# Fitting a minibinder to the polar loops of RutC

How can a small protein hold a surface that water already solvates well? This site on the putative aminoacrylate peracid reductase RutC is mostly loop, with many acidic side chains and few hydrophobic ones. Any polar group a binder buries needs a partner to replace the water it loses.

Target sequence: MTIHRINPCKRWSDVTVFNGIAYFVEVPESDLSADIQGQLAQILEQAQASLAKIDSDKSRILSATIYITDFANLPALNEVWDEWFPEGTAPSRACVKAELADPDYLVEIAFTAAAGAKFQS

Starting minibinder, 69 residues: SPYDKARKNFGDGLVTVVRRGNDWRVYWLPADGSKRKAKAYRFRNYESEEEAQKAAEAAAREILAELLQ

The predicted pose of the binder on its target:
Amino acid sequence: MTIHRINPCKRWSDVTVFNGIAYFVEVPESDLSADIQGQLAQILEQAQASLAKIDSDKSRILSATIYITDFANLPALNEVWDEWFPEGTAPSRACVKAELADPDYLVEIAFTAAAGAKFQS
Amino acid sequence: SPYDKARKNFGDGLVTVVRRGNDWRVYWLPADGSKRKAKAYRFRNYESEEEAQKAAEAAAREILAELLQ
Repeated sequence: MTIHRINPCKRWSDVTVFNGIAYFVEVPESDLSADIQGQLAQILEQAQASLAKIDSDKSRILSATIYITDFANLPALNEVWDEWFPEGTAPSRACVKAELADPDYLVEIAFTAAAGAKFQS
Repeated sequence: SPYDKARKNFGDGLVTVVRRGNDWRVYWLPADGSKRKAKAYRFRNYESEEEAQKAAEAAAREILAELLQ
């Protein structure tokens, strides 16, 4: 079995795939002054792009670990989160409070997903 | 901070471009008194860190021009 690596650099890869399971992490890439819903919207758009690179989609997300800096933001995060998934496709989810490596990040999400057929060998 | 060594000020600090771990970051305080803005130019979205820096500095010059009006 092969490990697929999308855009590897010294410190990380954008996506890794092994045994048909993709692993990727998203942080907001552009407007870091956005509120929790704006930062989450950036992450979810970026996640769709990462999924497309491994011939996948949001209905194939298996797990999401949400690191949030303030639980007061959780209701607003859930408003966006709950509407994003096709019916019946919400992933296994954990939400954990953490101090993040960059003070401007309100949220960071680690995803796993089922990869497309090209990436399953 | 290690980030202070890779910082460039525009308009005497009205707009600041700072190297962060994964991006060049542009900070400024809008003229209308709203909260500080922070825009990231992430290295992986450009051909190189230098191209991300050029984009951040171009944005900083545009923001500065807006602030000075």

All structures and outcomes here are computational estimates, and none has been measured. Each trial makes substitutions in the template, the best design so far, and is compared with it.

## Trial 1: Y27F + R36N + R44G

What follows when the binder trades a strand 3 tyrosine for phenylalanine and replaces two loop arginines?

Result: The modelled interface deteriorates sharply. In the template, binder Tyr27 hydrogen-bonds to target Asp104, binder Arg36 forms a salt bridge with that same aspartate, and binder Arg44 pairs with target Asp14, Glu26 and Glu29. The variant cannot be placed reliably, probably because these carboxylates lose their partners.

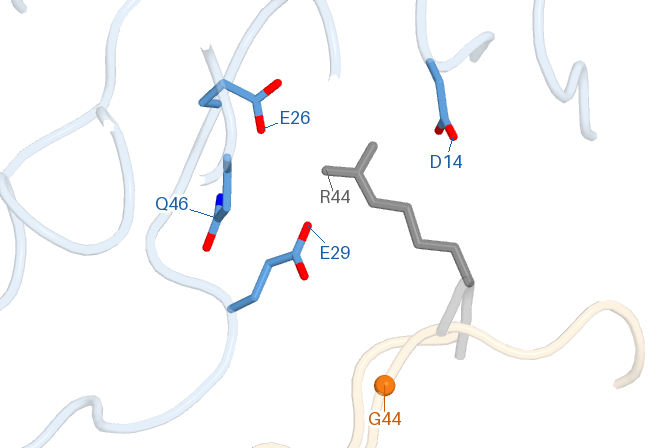
R44G laid onto the template's pose near target Asp14, Glu26 and Glu29, with the old side chain gray, the new one orange and target residues blue. The close-ups each come from a single predicted structure, whose polar contacts are dashed; only those that persist from model to model count as bonds in the text.

## Trial 2: N22M + A40Y

How do a loop methionine and a strand 4 tyrosine fare?

Result: The pair is predicted to be very damaging. Binder Asn22 rests against target Trp12. Binder Ala40 shares a backbone hydrogen bond with target Ser30 and fits against target Leu32. Tyrosine may crowd this close pairing, though the variant has no dependable pose to show it.

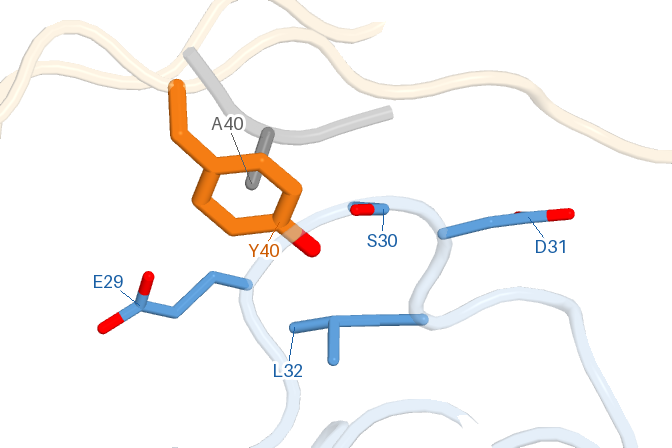
A40Y beside target Glu29, Ser30, Asp31 and Leu32.

## Trial 3: G21E + N22R + N45H

What do glutamate, arginine and histidine do in the binder's loops?

Result: The modelled interface improves greatly, and this variant becomes the template. Binder Gly21 has no steady contact, whereas Glu21 forms a salt bridge with target Arg11 and lies against target Trp12. Binder Arg22 keeps the tryptophan contact, and binder His45 adds packing to the hydrogen bond with target Glu29. Elsewhere, binder Tyr27 gains packing against target Asp104, while binder Ala40 loses it with target Leu32. The new charge pair plausibly helps, but no substitution is isolated here.

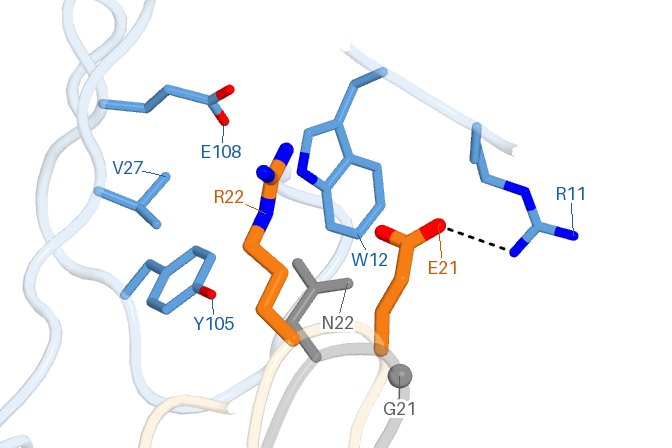
N22R and G21E with target Arg11, Trp12, Val27 and Tyr105.

## Trial 4: R25Y + K39L + H45N

What if two basic strand residues become neutral and binder position 45 returns to asparagine?

Result: By the model, the variant is far less likely to bind, and its placement is uncertain. Binder Arg25 lies along target Leu32 and pairs with target Asp102 and Asp104, using a charge that tyrosine lacks. Binder Lys39 and His45 hydrogen-bond to target Ser30 and Glu29 respectively, so the cost may be shared.

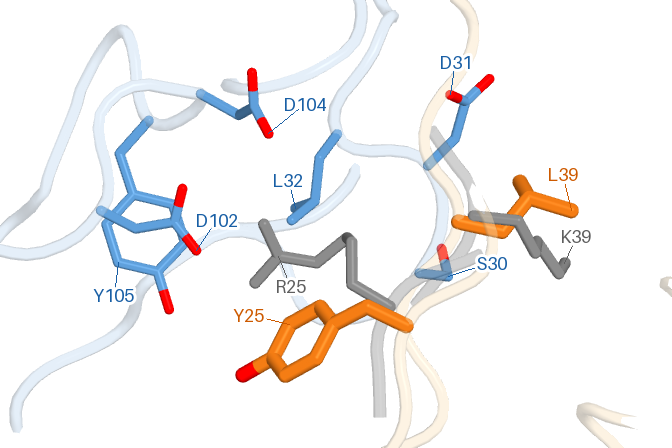
R25Y and K39L near target Ser30, Leu32, Asp102 and Asp104.

## Trial 5: R42N

How does asparagine compare with arginine in the binder's strand 4?

Result: It is superior by the score and is carried forward. Binder Asn42 still touches target Glu29 but gives up arginine's salt bridge. Binder Arg44 now packs against that glutamate, and binder Ala40 regains target Leu32, although binder Asp23 nears the like charge of target Asp102. A smaller side chain that preserves the contact may let its neighbours settle.

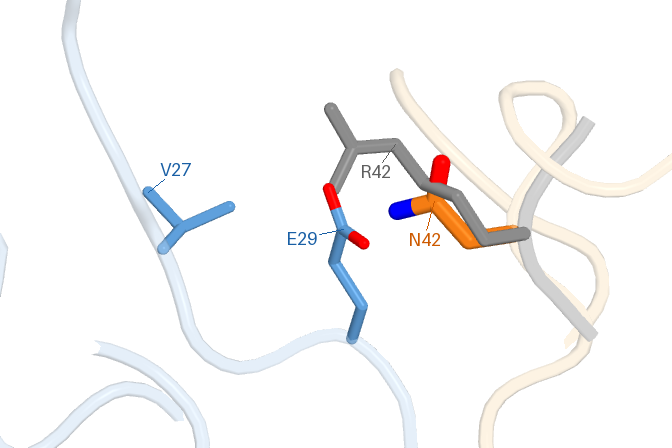
R42N with target Val27 and Glu29.

## Trial 6: R20K + K39Q

What comes of lysine in a binder loop and glutamine in strand 4?

Result: The pair is predicted to be advantageous and joins the template. Binder Arg20 only grazes target Asp102 and Pro103, and Lys20 grazes just the aspartate. Binder Lys39 hydrogen-bonds to target Ser30, and Gln39 bonds to that serine's backbone. A neutral amide may suit this partner, but either substitution could supply the gain.

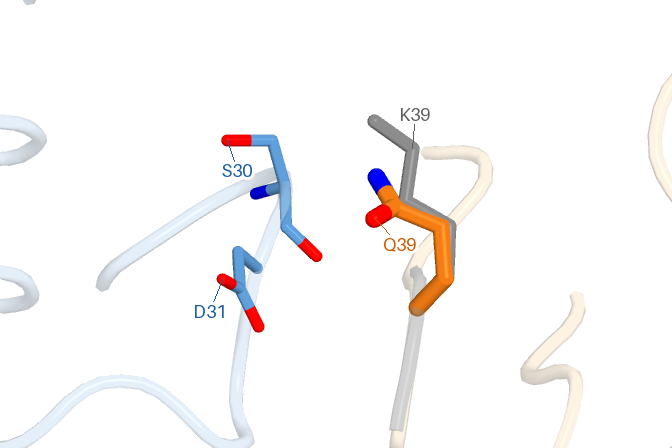
K39Q with target Ser30 and Asp31.

## Trial 7: R25Y + K37S + Q39Y

How does the binder respond to two tyrosines and a serine in its strands?

Result: The variant is far inferior by the score, with no trustworthy pose. Binder Lys37 merely brushes target Ser33. Likelier costs are the loss of binder Arg25's salt bridges to target Asp102 and Asp104, or of binder Gln39's bond to the backbone of target Ser30.

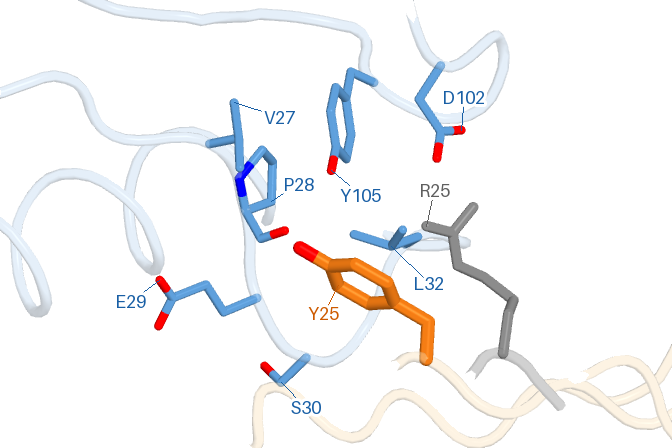
R25Y laid onto the template's pose near target Ser30, Leu32, Asp102 and Tyr105.

## Trial 8: A40L + R44S

What happens with leucine in strand 4 and serine in the following loop?

Result: The modelled interface deteriorates severely, leaving no clear binding arrangement. Leucine adds bulk where binder Ala40 meets target Ser30 and Leu32. Serine lacks the reach and charge with which binder Arg44 engages target Asp14, Glu26 and Glu29 and hydrogen-bonds to target Ser50. Either change could be responsible.

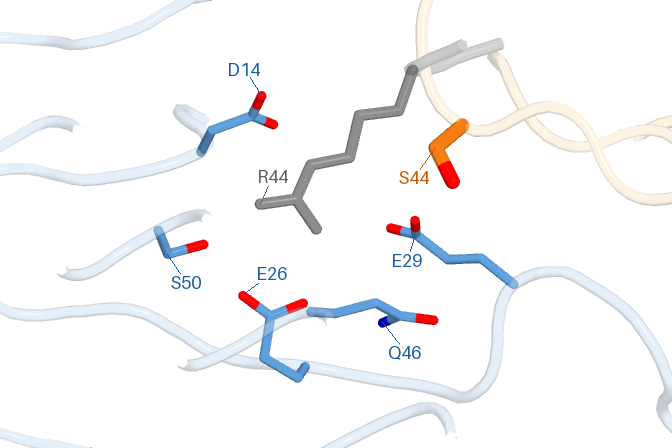
R44S laid onto the template's pose among target Asp14, Glu26, Glu29 and Ser50.

## Trial 9: A38W + A40Y + N42R

How does strand 4 fare with two aromatic rings and its original arginine?

Result: The combination is predicted to be highly damaging. Binder Ala38 and Ala40 form backbone hydrogen bonds along target Ser30, Leu32 and Ser33, while binder Asn42 touches target Glu29. No reliable complex emerges. The rings may hold the backbones apart, and Arg42 also reverses the gain of trial 5.

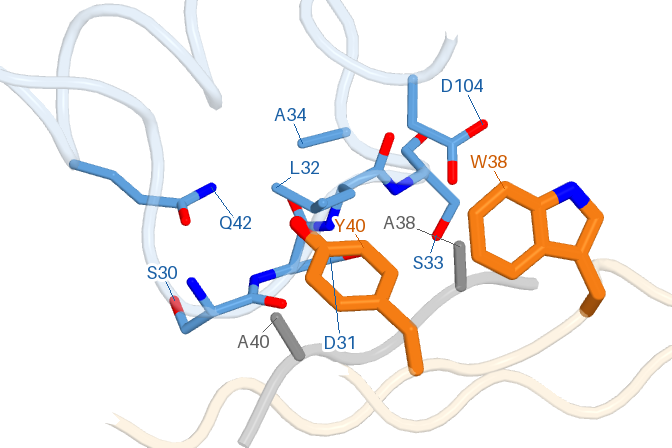
A38W and A40Y laid onto the template's pose beside target Ser30, Leu32 and Ser33.

## Trial 10: R36S

What does serine do in place of this loop arginine?

Result: The design is much less likely to bind, by the model. Binder Arg36, paired with target Asp104 in the starting design, only skims target Ser33 in the current template. Binder Ser36 makes no steady contact, and the binder shifts on the target. So faint a contact does not explain so large a loss.

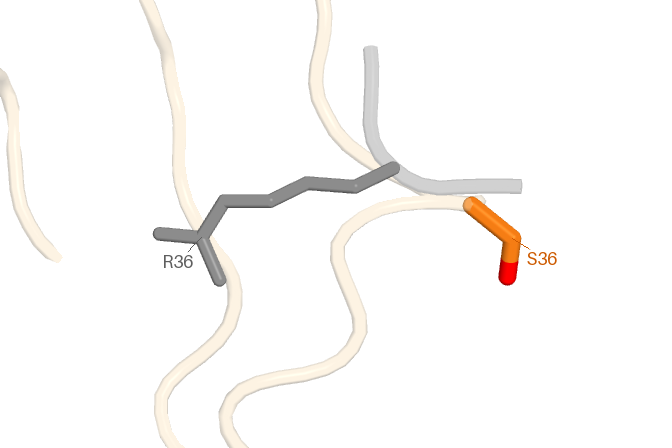
R36S with the old binder laid onto the new pose and no target residue close enough to draw.

## Trial 11: R22P + A38S + N42R

What follows from a loop proline together with serine and arginine in strand 4?

Result: The variant is markedly inferior by the score. Binder Pro22 keeps target Trp12 but loses target Val27. Binder Ser38 retains the backbone bond to target Leu32, without the packing there or the bond to target Ser33. The pose moves, binder Glu21 leaves the tryptophan, and binder Arg44 loses its salt bridge to target Glu26.

New salt bridges, from binder Arg42 to target Glu29 and binder Lys20 to target Asp102, apparently fail to compensate, as does a hydrogen bond from binder Arg25 to target Tyr105.

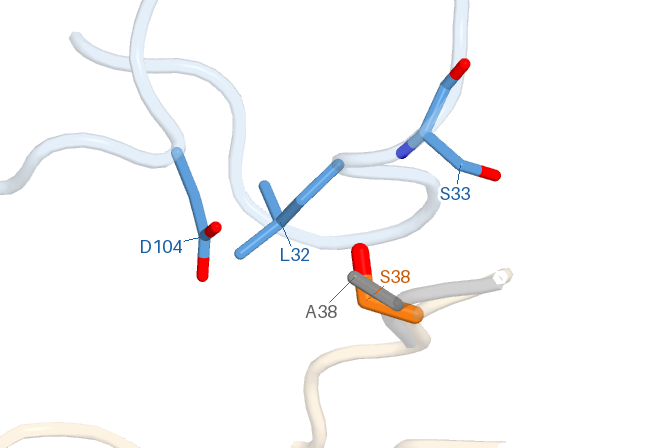
A38S with target Leu32, Ser33 and Asp104.

## Trial 12: R44E

What is the effect of reversing this loop residue's charge?

Result: The modelled interface deteriorates. Binder Arg44 pairs with target Asp14, Glu26 and Glu29, despite lying near target Lys53. Binder Glu44 loses those salt bridges and the bond to target Ser50, and brings negative charge close to target Asp14 and Glu29. This lone substitution suggests that the acids govern the local charge preference.

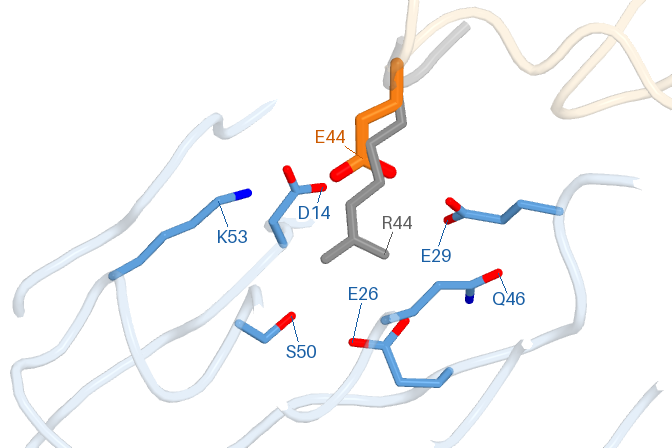
R44E among target Asp14, Glu26, Glu29, Ser50 and Lys53.

## Trial 13: E21Q + R22L

What if two adjacent charged loop residues become neutral?

Result: The change is predicted to be strongly damaging, and the binder's position is unresolved. Glutamine cannot reproduce binder Glu21's salt bridge to target Arg11, and leucine may not span target Trp12 and Val27 as binder Arg22 does. The effects cannot be separated.

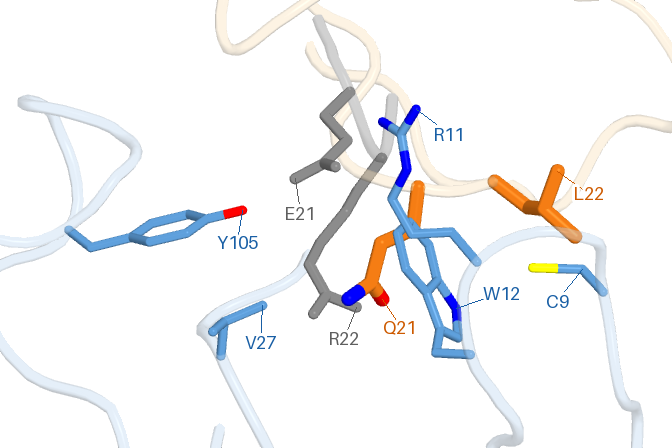
R22L and E21Q laid onto the template's pose near target Arg11, Trp12 and Val27.

## Trial 14: H45N

How does restoring this loop asparagine fare on its own?

Result: It is predicted to be tolerated, scoring about the same, and the template keeps histidine. Binder Asn45 preserves the hydrogen bond to target Glu29 without histidine's packing. Binder Arg44 loses its salt bridge to target Asp14 and packing against target Glu29, but escapes the like charge of target Lys53. The gain in trial 3 therefore probably owes more to the other two substitutions.

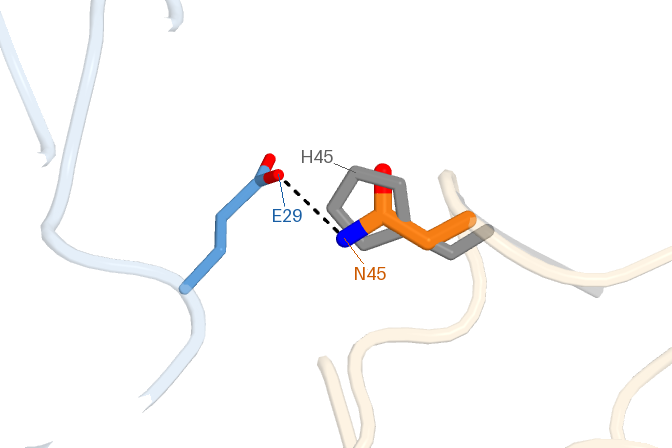
H45N with target Glu29.

## Trial 15: S1F + E21F + R25Y

What do aromatic rings do at the binder's N terminus, in a loop and in strand 3?

Result: Binding is far less likely by the model, which finds no convincing pose. Binder Ser1 has no steady contact. The other rings remove binder Glu21's pairing with target Arg11 and binder Arg25's with target Asp102 and Asp104, the more plausible causes.

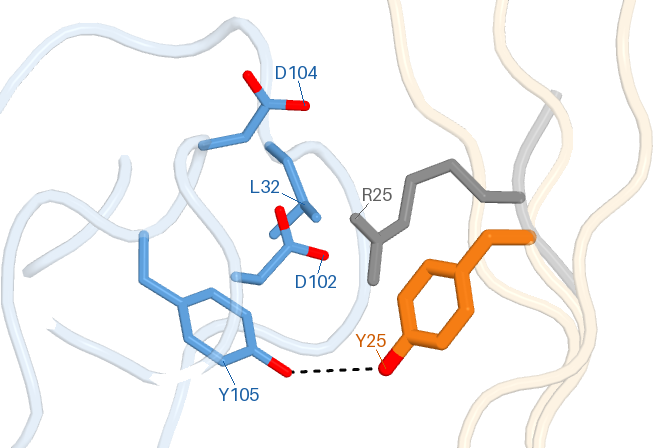
R25Y with target Leu32, Asp102, Asp104 and Tyr105.

## Trial 16: R25D + Y27I

How do aspartate and isoleucine fare in strand 3?

Result: The modelled interface deteriorates greatly. Aspartate would put negative charge where binder Arg25 meets target Asp102 and Asp104, and isoleucine cannot supply binder Tyr27's hydrogen bond to the latter. Repulsion is a reasonable inference, although the variant cannot be positioned with confidence.

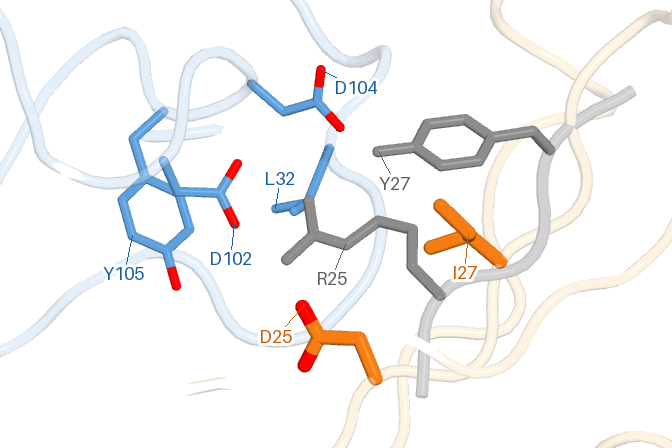
R25D and Y27I laid onto the template's pose near target Leu32, Asp102 and Asp104.

## Trial 17: N42A

What happens when this strand 4 asparagine becomes alanine?

Result: The variant is far inferior by the score and has no well-defined pose. Binder Asn42 lies against target Glu29, which a methyl group may be too short or nonpolar to suit. Together with trial 5, this points to a mid-sized polar residue, though that contact hardly explains the size of the loss.

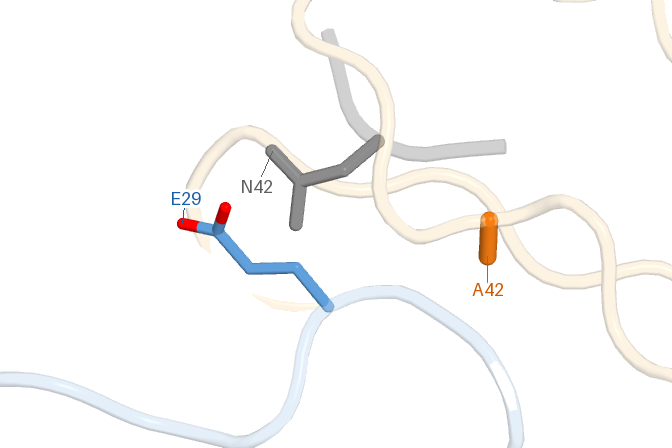
N42A laid onto the template's pose beside target Glu29.

## Trial 18: R22Y

How does tyrosine compare with arginine in this binder loop?

Result: It is predicted to be severely damaging, with no credible placement on the target. Binder Arg22 lies across target Trp12 and Val27. Asparagine and proline also touch the tryptophan in other variants, so the broad, rigid ring may simply fit poorly.

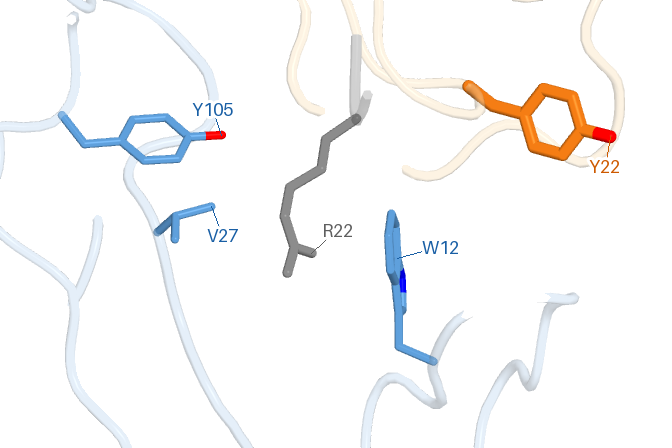
R22Y laid onto the template's pose near target Trp12, Val27 and Tyr105.

## The final design: R20K + G21E + N22R + K39Q + R42N + N45H

The best design is the template from trial 6, which also carries the substitutions of trials 3 and 5. It is far superior to the start by the score, and its interface is predicted with confidence.

Final sequence: SPYDKARKNFGDGLVTVVRKERDWRVYWLPADGSKRKAQAYNFRHYESEEEAQKAAEAAAREILAELLQ

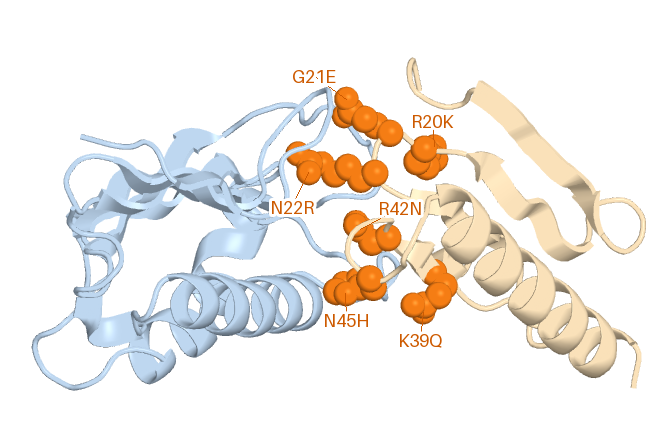
The whole final complex, with the target pale blue, the binder pale orange and side chains that differ from the start as orange spheres.

## What RutC wants from a binder

The predictions favor charges matched to each patch. Binder Arg25 meets target Asp102 and Asp104, supported by the hydroxyl of binder Tyr27. Binder Arg44 faces target Asp14, Glu26 and Glu29. Binder Glu21 pairs with target Arg11 and, with binder Arg22, covers target Trp12.

Along strand 4, they favor alanine at binder positions 38 and 40, where the backbone pairs with the target loop from Ser30 to Ser33. Glutamine at binder position 39 adds a hydrogen bond. Beside target Glu29, asparagine is preferred at binder position 42, while histidine or asparagine serves at 45.

Single substitutions argue against glutamate at binder position 44, tyrosine at 22, alanine or arginine at 42 and, for unclear reasons, serine at 36. Replacing binder Glu21, Arg25 or Tyr27, or enlarging either alanine, also looks unfavorable, though that evidence comes only from combined substitutions. Overall, the predictions favor salt bridges that leave the close backbone fit intact.